# Tuning a nanobody interface against a bacterial pseudouridine synthase

The target was a bacterial pseudouridine synthase: MRLNAYLARAGVASRRKADELIKTGRVTVNGEPGQLNTFVEKRDRVELDGKPLARQPLAYVLLHKPAGVVTTASDPNGRPTVVELVSDHKTRLVPVGRLDADTTGALLLTNDGDLAHRLAHPRYEVEKIYEAEVEGEPSDDALRQLEQGVELDDGRTAPARARRLAPSRIELEIHEGKKHQVKRMLAAVGHPVVRLHRGRYAGLTLKGLGPGESRELTGAEVERLRSPRAS

The starting binder was this nanobody: EVQLVESGGGLVQAGGSLRLFCAASGFISSIDNMAWLRQAPGKRREWVALILDDGTKLYAKSVKDRFTISRDNAKNTVSLQMNSLKPEDTAIYFCAKLDVGRAKLEDSWGQGTQVTVSS

Modelled complex:
């Protein structure tokens, strides 16, 4: 295991901050200063500022993120964070991707940095299904525009699926993650979002999971997330 | 603008209970998101409990299962039932509106109400 992955998995730093800790000489492996290319073996003793860091098991938690809770790993200002809602775990978990503060729904948290990086990569086209309550009543032409792609400041959106749930409520399936993408898409077709809910992420659903509640992933769910997509 | 007034604080023995009230001088509706916070001497203000517009209730880990947030729309009040109180719960307690879009507590806090838990 690379030394920066060991630190991230232990929850002491982000991957970027782990590199900074290594570069500044704060990390030792068997009493020797760690390097960016250091590889940690099963019996190696890793220390940060002279304190032992135990090897941590991988954990995977699905949260039904409620509104008003931020998706940061920590918040020095004391705001409610998703990490606090899952703090019963022995190791610090970090969110995979982000949901806006006012967005609800499925959010994965893990200390598996390799999986988190892979799920964020566009090549894997991770499925995201949203339910949006909007201003006004989108026409069928507006839904077709969402499906064909919408011009945003940072590029045209990829093809999507859109389905009417009610006159002012739609379901939108996307396989990309531009910043604030769903909200910007709906605003661009003239129907700003009032309420946004992510009902599915990477095949994970919120069945049996109320707002603010969380559960561990099953072994089958973890294996499905690790498998290359064939779809 | 809404002004919020906290009441119901006092001195209580460890293991005891108190109920705090937050009354609004302006309009509070069932769609408003409301919070209780506390600040102990020398510590940062921290959130304690939230009640969201959909009725969802959230609690900080330190008070979960001991505290209950409630809303009474008819009385235009939000309350906090505090059971099994510990000396660590000693603080000034404040209520506030939550800006869900920013996950930010609005600056409409009153003077607060002191809760003191003796050992």
């Amino acid at each position: 295991m690379r030394l920066n992955a060991y630190l991230a998995r232990a929850g002491v730093a982000s991957r970027r901050k782990a590199d900074e800790l290594i570069k500044t000489g704060r990390v030792t492996v068997n009493g020797e200063p760690g390097q960016l290319n250091t590889f940690v073996e099963k019996r190696d003793r890793v220390e940060l500022d002279g304190k032992p860091l135990a090897r941590q098991p991988l954990a995977y938690v699905l949260l039904h993120k409620p509104a008003g809770v931020v998706t940061t790993a920590s918040d020095p200002n004391g705001r409610p964070t998703v990490v606090e809602l899952v703090s019963d775990h022995k190791t610090r978990l970090v969110p995979v991707g982000r949901l806006d503060a006012d967005t609800t729904g499925a959010l994965l948290l893990t200390n598996d940095g390799d999986l988190a990086h892979r799920l964020a990569h566009p090549r894997y086209e991770v499925e995201k299904i949203y339910e949006a309550e909007v201003e006004g009543e989108p026409s069928d032409d507006a839904l077709r525009q969402l499906e064909q792609g919408v011009e945003l400041d940072d590029g045209r959106t990829a093809p999507a699926r859109a389905r009417r749930l009610a006159p002012s409520r739609i379901e939108l399936e996307i396989h990309e993650g531009k910043k604030h993408q769903v909200k910007r898409m709906l605003a661009a077709v003239g129907h700003p979002v009032v309420r946004l809910h992510r009902g599915r992420y990477a095949g994970l659903t919120l069945k049996g999971l109320g707002p603010g509640e969380s559960r561990e992933l099953t072994g089958a769910e973890v294996e499905r997330l690790r498998s290359p997509r064939a779809s | 603008e809404v002004q919020l007034v906290e009441s119901g604080g006092g001195l209580v023995q460890a293991g005891g209970s108190l109920r705090l009230f937050c009354a609004a001088s302006g309009f509070i509706s069932s769609i408003d998101n409301m919070a209780w916070l506390r600040q102990a001497p020398g510590k940062r203000r921290e959130w304690v409990a939230l009640i969201l517009d959909d009725g969802t209730k959230l609690y900080a880990k330190s008070v979960k299962d001991r505290f209950t947030i409630s809303r009474d729309n008819a009385k235009n009040t939000v309350s906090l039932q505090m059971n099994s109180l510990k000396p660590e719960d000693t603080a000034i307690y404040f209520c506030a509106k939550l800006d869900v879009g920013r996950a930010k507590l609005e600056d409409s806090w009153g003077q607060g109400t002191q809760v003191t838990v003796s050992s």

Residues are numbered sequentially along each chain, not by an antibody scheme. Target residues are always labelled as such, and all others belong to the binder. Every structure and change in binding described here was predicted by computation, and none was checked experimentally.

At the start, framework Arg44 hydrogen-bonded to the backbone of target Pro76, while Trp47 lay against target Pro80 and hydrogen-bonded to target Glu84. Among the binding loops, CDR2 reached target Pro66, Pro80 and Arg195, and CDR3 covered target Ala67, Gly68 and Asp102. Each step mutated the current lead, meaning the best design so far, and was judged against it.

## The binding loops

Step 1 combined Leu58Val, Val100Arg and Ala103Gln. Leu58 in CDR2 had rested on target Pro66. In CDR3, Val100 had touched target Ala67 and Asp102, and Ala103 target Gly68. This variant was predicted to be a far weaker binder and was dropped. It could not be placed reliably on the target. The longer CDR3 side chains may have crowded the interface, but no single mutation could be blamed.

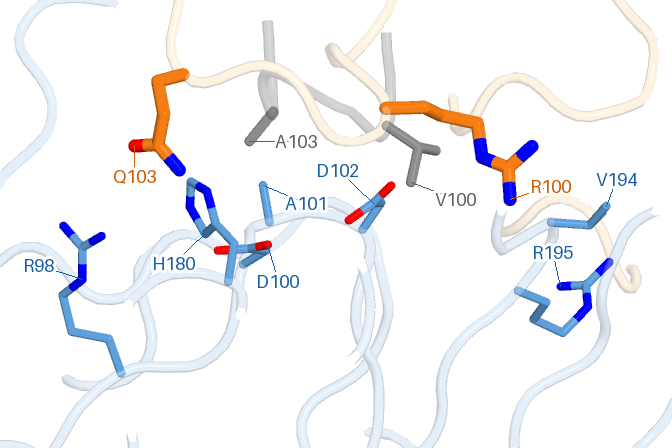
Val100Arg and Ala103Gln near target Ala101, Asp102 and Arg195, with old side chains gray, new ones orange and target residues blue. These views use one predicted model apiece and draw its polar contacts as dashes; the description keeps to bonds found in a majority of the models.

Step 2 combined Ile31Arg in CDR1 with Ala103Gly and Asp107Glu in CDR3. Only Ala103 had held a steady contact, with target Gly68. All told, the variant was predicted to bind more strongly, and it became the current lead.

The nanobody shifted, and the Gly103 backbone hydrogen-bonded to target Lys183 and the backbone of target Val193. Glu107 formed a salt bridge with target Arg79, while Arg31 sat near the like charge of target Arg195. Asn33 gained a hydrogen bond to target Ala67, and Leu58 left target Pro66. Losing the alanine methyl plausibly let CDR3 approach more closely, though the three mutations shared the credit.

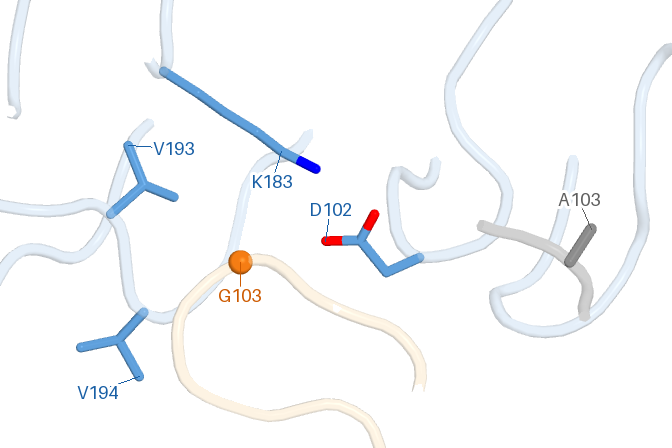
Ala103Gly near target Lys183, Val193 and Val194, with the old binder laid onto the new pose.

## Along CDR3

Step 3 made Leu98Ile, at a residue that had only grazed target Gly68. The model suggested lower affinity than before, so leucine stayed. Ile98 grazed the same glycine and Val100 gained contact with target Ala67, but Gly103 lost its bond to target Val193 and Leu105 came off target Gly68. Isoleucine branches closer to the backbone, which may have nudged the loop.

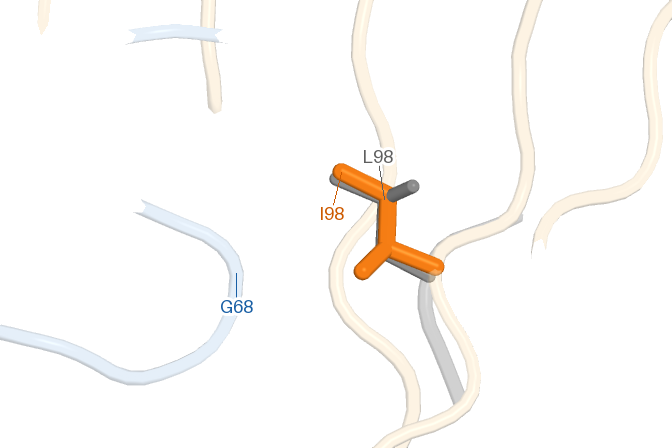
Leu98Ile beside target Gly68.

Step 4 made Arg102Met, where arginine had formed a salt bridge with target Glu135. Our calculations indicated that this disfavored complex formation, and it was not kept. Methionine lay against target Glu135 but could not pair with its charge, and Gly103 again lost its bond to target Val193. Either loss could have mattered.

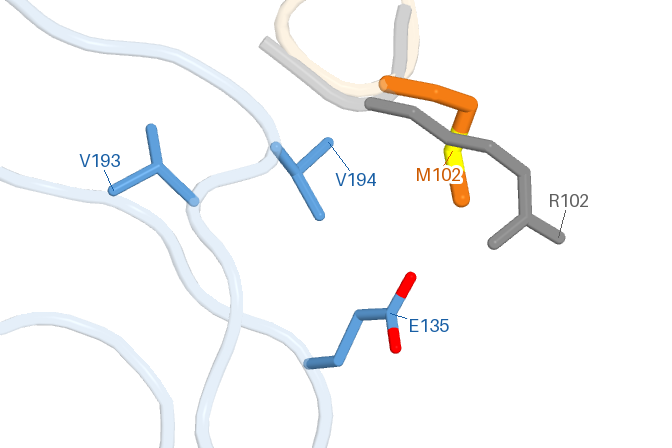
Arg102Met with target Glu135, Val193 and Val194.

## Facing target Ala67 to Val69

Step 5 made Asn33Ser in CDR1, where asparagine had hydrogen-bonded to the backbone of target Ala67. Under this mutation, predicted binding was worse, and the lead stood. Serine merely brushed that alanine, Gly103 lost its bonds to target Lys183 and Val193, and Leu105 moved from target Gly68 to target Arg79. Serine was probably too short to replace the amide's bond.

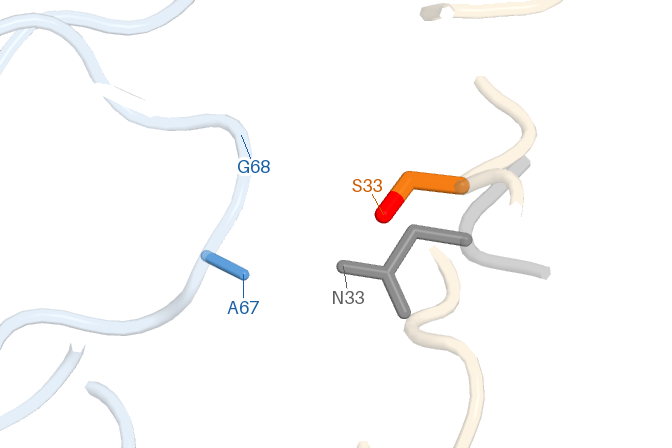
Asn33Ser with target Ala67 and Gly68.

Step 6 made Leu50Ile in CDR2, where leucine had lightly touched target Val69 and Pro80. As a variant of the current lead, it was computed to be a much weaker binder and was discarded. No dependable binding arrangement emerged. Such light contacts did not explain so large a loss, though leucine's shape may have supported neighboring binder residues.

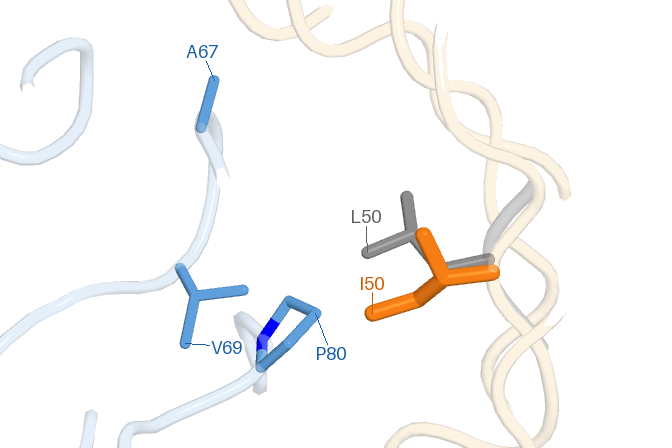
Leu50Ile with target Ala67, Val69 and Pro80.

Step 7 combined Leu50Tyr, Leu98Val and Leu105Ile. Leu50 had skimmed target Val69 and Pro80, and Leu98 target Gly68, while Leu105 in CDR3 had nestled against target Gly68 and Ala101. Overall, the variant bound far more weakly in the model and was set aside. Tyr50 leaned on target Pro80, but Val98 and Ile105 held no steady contacts, and Asn33 lost its hydrogen bond. Several starting contacts returned, including Leu58 on target Pro66, suggesting a slide toward the original arrangement.

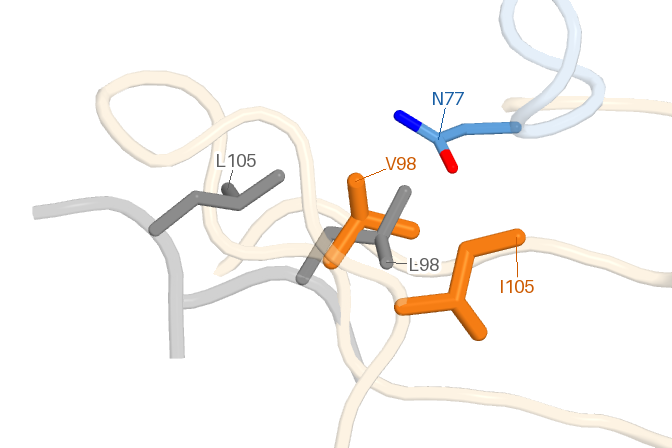
Leu105Ile and Leu98Val with target Asn77, the old binder laid onto the new pose.

## CDR3 and CDR1

Step 8 made Asp99Glu, at a CDR3 position without a lasting target contact. The model put affinity higher than before, and this became the current lead. Glu99 had no steady partner either, but neighboring Val100 now rested on target Arg195. A longer side chain with the same charge may have helped indirectly by adjusting the loop.

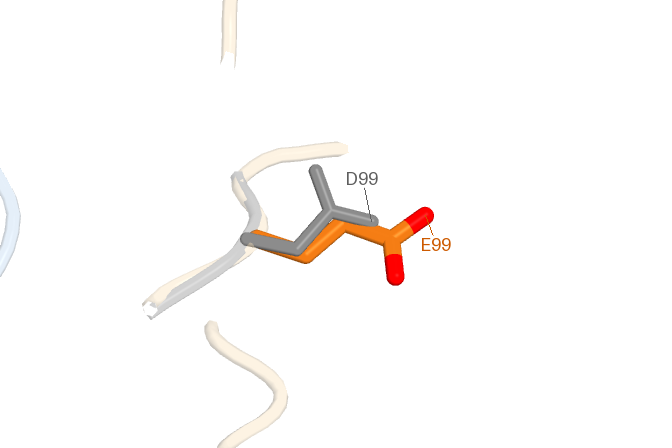
Asp99Glu, with no target residue close enough to be drawn.

Step 9 tried Asn33Ser on the new lead, where Asn33 still bonded to the backbone of target Ala67. The calculations indicated that serine again disfavored the complex, so asparagine stayed. Ser33 made no persistent contact and no other contacts changed, strengthening the inference that the hydrogen bond itself mattered.

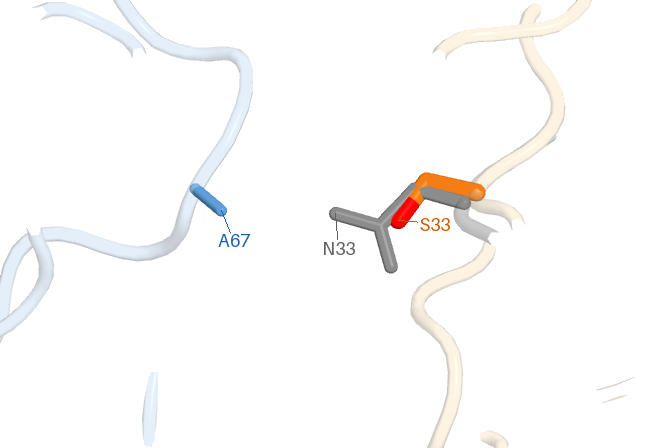
Asn33Ser beside target Ala67.

Step 10 combined Arg31Ile, Asn33Thr, Leu98Ile and Gly101Arg. Arg31 by now formed a salt bridge with target Glu133 and lay along target Arg195, and Asn33 bonded to target Ala67. Leu98 and Gly101 grazed target Gly68 and Val194, respectively. With these mutations, modelled binding was worse, and none was kept.

Ile31 only brushed target Arg195, Thr33 and Arg101 found no steady partners, and Ile98 still grazed target Gly68. Val100 also left target Arg195. The lost polar contacts of CDR1 were a plausible cause, though this step did not isolate them.

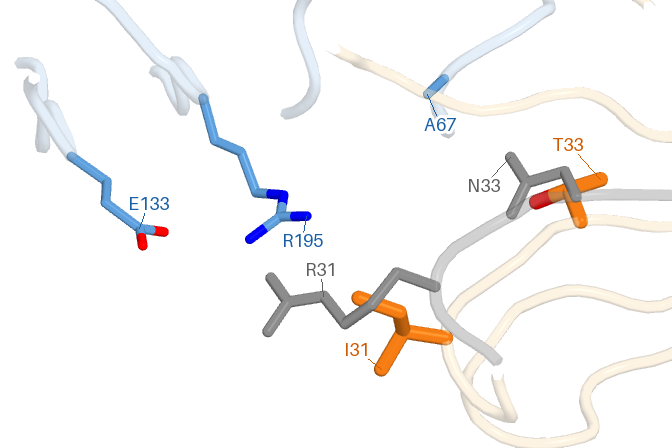
Arg31Ile and Asn33Thr with target Ala67, Glu133 and Arg195.

## Around target Val193 to Arg195

Step 11 combined Arg31Tyr, Leu58Tyr, Leu98Val and Arg102Ile. Arg31 had engaged target Glu133 and Arg195, and Leu58 target Gly212. Leu98 had lightly touched target Gly68, and Arg102 target Val193 and Val194. The variant was predicted to be a far weaker binder than the lead, which stood. Its placement was too uncertain for contacts to be read. Removing both arginines near target glutamates may have hurt, as may the bulk of the tyrosines.

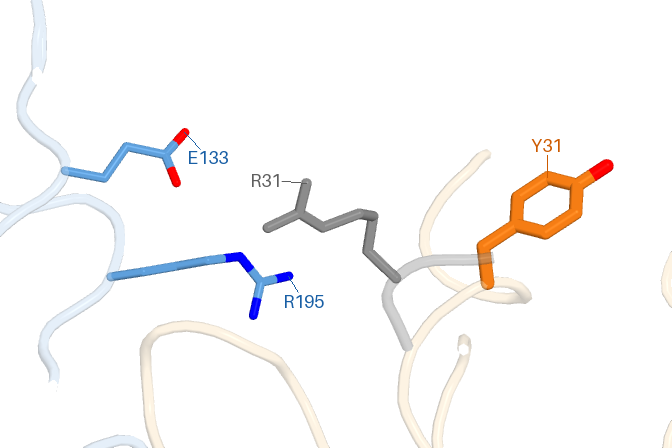
Arg31Tyr with target Glu133 and Arg195, the variant laid onto the earlier design's pose.

Step 12 combined Asp53Gln in CDR2 with Arg102Tyr and Lys104Gln in CDR3. The old contacts were all faint: Asp53 with target Arg195, Arg102 with target Val193 and Val194, and Lys104 with target Asp102. All told, the variant was expected to bind much more weakly and was dropped. The model settled on no convincing complex. Each mutation removed a charge, so longer-range attraction may have suffered.

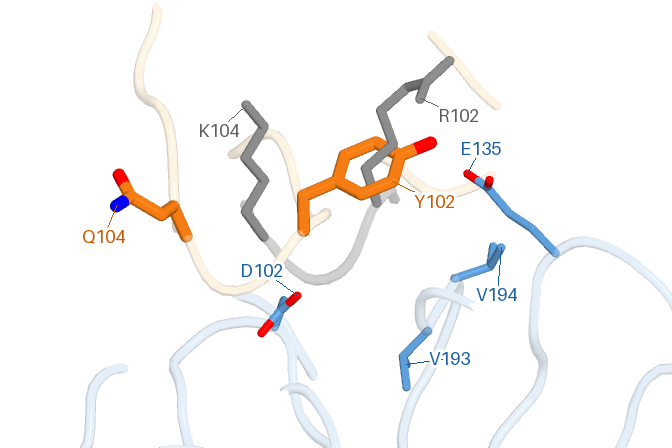
Arg102Tyr and Lys104Gln with target Asp102, Glu135, Val193 and Val194.

## The edges of the interface

Step 13 combined Ser30Thr in CDR1, Asp53Pro in CDR2, and Leu98Ile and Glu106Ile in CDR3. Asp53 had skimmed target Arg195 and Leu98 target Gly68, while the others had no stable contacts. The model suggested that this set left affinity higher, and it became the current lead.

None of the new residues touched the target steadily, but Leu52 settled on target Pro211 while Leu37 left target Gly78. Proline restricts the backbone and might have shaped CDR2, although the contacts gave no clear explanation. Leu98Ile, unfavorable alone in step 3, may have been carried along by its companions.

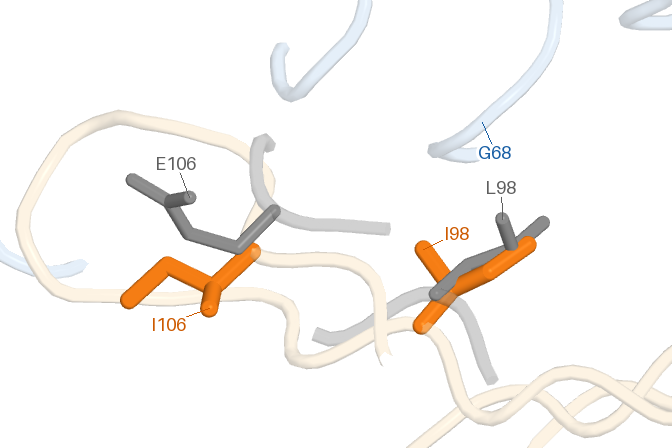
Leu98Ile and Glu106Ile with target Gly68.

Step 14 made Glu107Gln, where glutamate now only brushed target Arg79. By our calculations this disfavored complex formation, so glutamate stayed. Glutamine kept the same light contact. Because the two are similar in size, the likely loss was attraction to the positive target arginine.

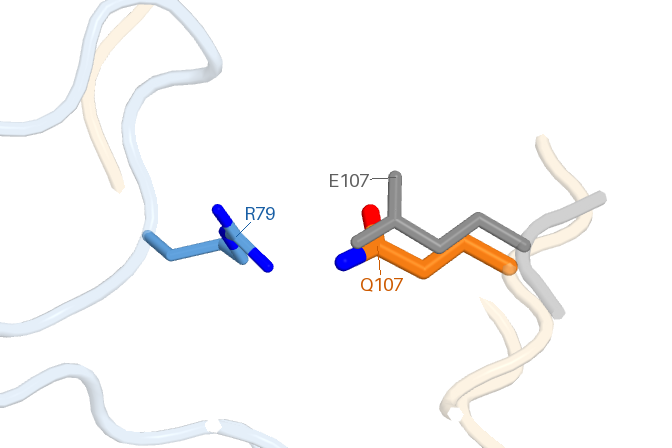
Glu107Gln beside target Arg79.

## The middle of CDR3

Step 15 combined Arg31Gln, Gly103Glu and Lys104Asn. Arg31 had engaged target Glu133 and Arg195, and Lys104 had grazed target Asp102. The Gly103 backbone had hydrogen-bonded to target Lys183, Val193 and Val194. Under these mutations, predicted binding was far worse, and the lead stood. No trustworthy bound structure was found. A side chain at position 103 may have blocked the close backbone approach, although Gln31 also gave up the charge needed for a salt bridge.

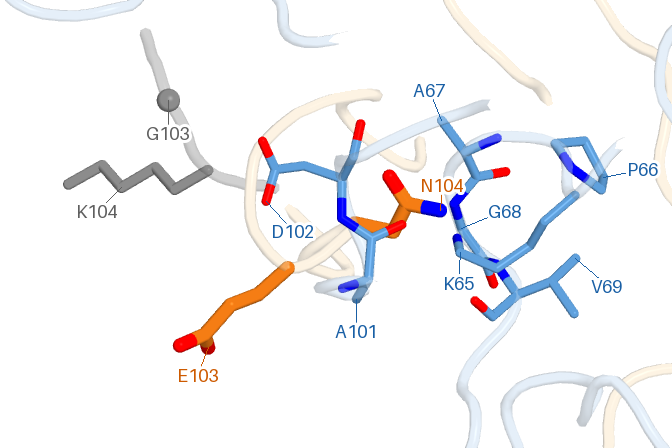
Lys104Asn and Gly103Glu near target Ala67, Gly68 and Asp102, the variant laid onto the earlier design's pose.

Step 16 made Gly101Asp, where glycine had made glancing contact with target Val194. The variant was computed to be about as effective a binder as the current lead, which was retained. Aspartate touched that valine just as lightly, suggesting room for a side chain but little for this one to gain.

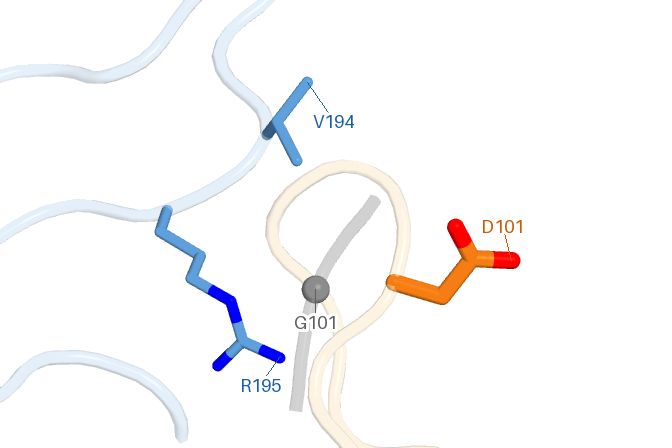
Gly101Asp with target Val194 and Arg195.

Step 17 combined Leu50Asp, Arg102Leu and Gly103Asn. Leu50 had brushed target Val69, and Arg102 target Val193 and Val194, while Gly103 had bonded to both valines and target Lys183. Altogether, the variant bound far more weakly in the model and was discarded. It had no well-defined position on the target. Charge beside a nonpolar patch, the lost arginine and crowding at position 103 were all possible causes.

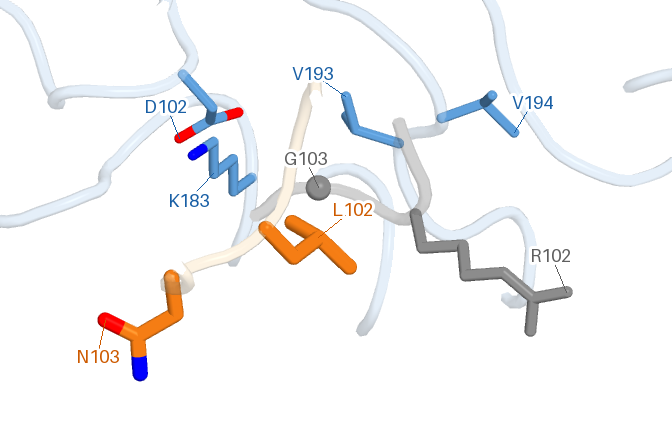
Gly103Asn and Arg102Leu near target Lys183, Val193 and Val194, the variant laid onto the earlier design's pose.

## The whole interface

The best design was the lead from step 13: EVQLVESGGGLVQAGGSLRLFCAASGFISTRDNMAWLRQAPGKRREWVALILPDGTKLYAKSVKDRFTISRDNAKNTVSLQMNSLKPEDTAIYFCAKIEVGRGKLIESWGQGTQVTVSS

It carried Ser30Thr, Ile31Arg, Asp53Pro, Leu98Ile, Asp99Glu, Ala103Gly, Glu106Ile and Asp107Glu. It was predicted to bind far better than the starting nanobody, with moderate confidence in the modelled interface.

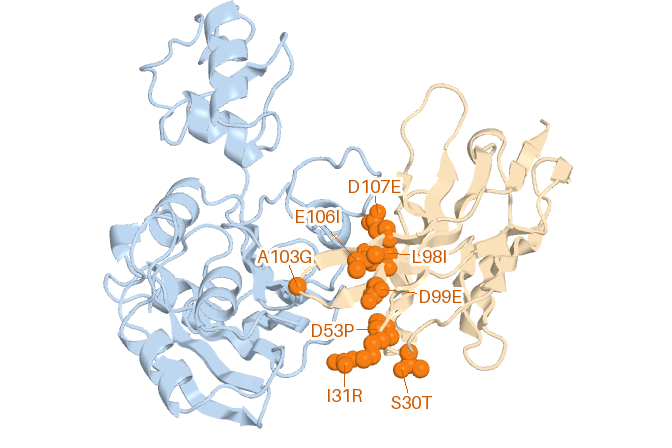
The final complex, with the target pale blue, the binder pale orange and side chains that differ from the start as orange spheres.

Against this target, the predictions favored glycine at position 103, with its backbone bonded to target Lys183, Val193 and Val194. They also favored arginine at 31 pairing with target Glu133, asparagine at 33 reaching the backbone of target Ala67, arginine at 102, and glutamates at 99 and 107. Nonpolar side chains supplied the packing: Trp47 on target Arg79 and Pro80, Leu52 on target Pro66 and Pro211, Leu58 on target Leu85 and Gly212, Val100 on target Arg195, and Leu105 on target Gly68, Ala101 and Asp102.

The predictions argued against shortening Asn33, neutralizing Arg102 or Glu107, and replacing Leu50, even with isoleucine. Removing Arg31 or enlarging Gly103 also looked unfavorable, although those changes were tested only alongside others.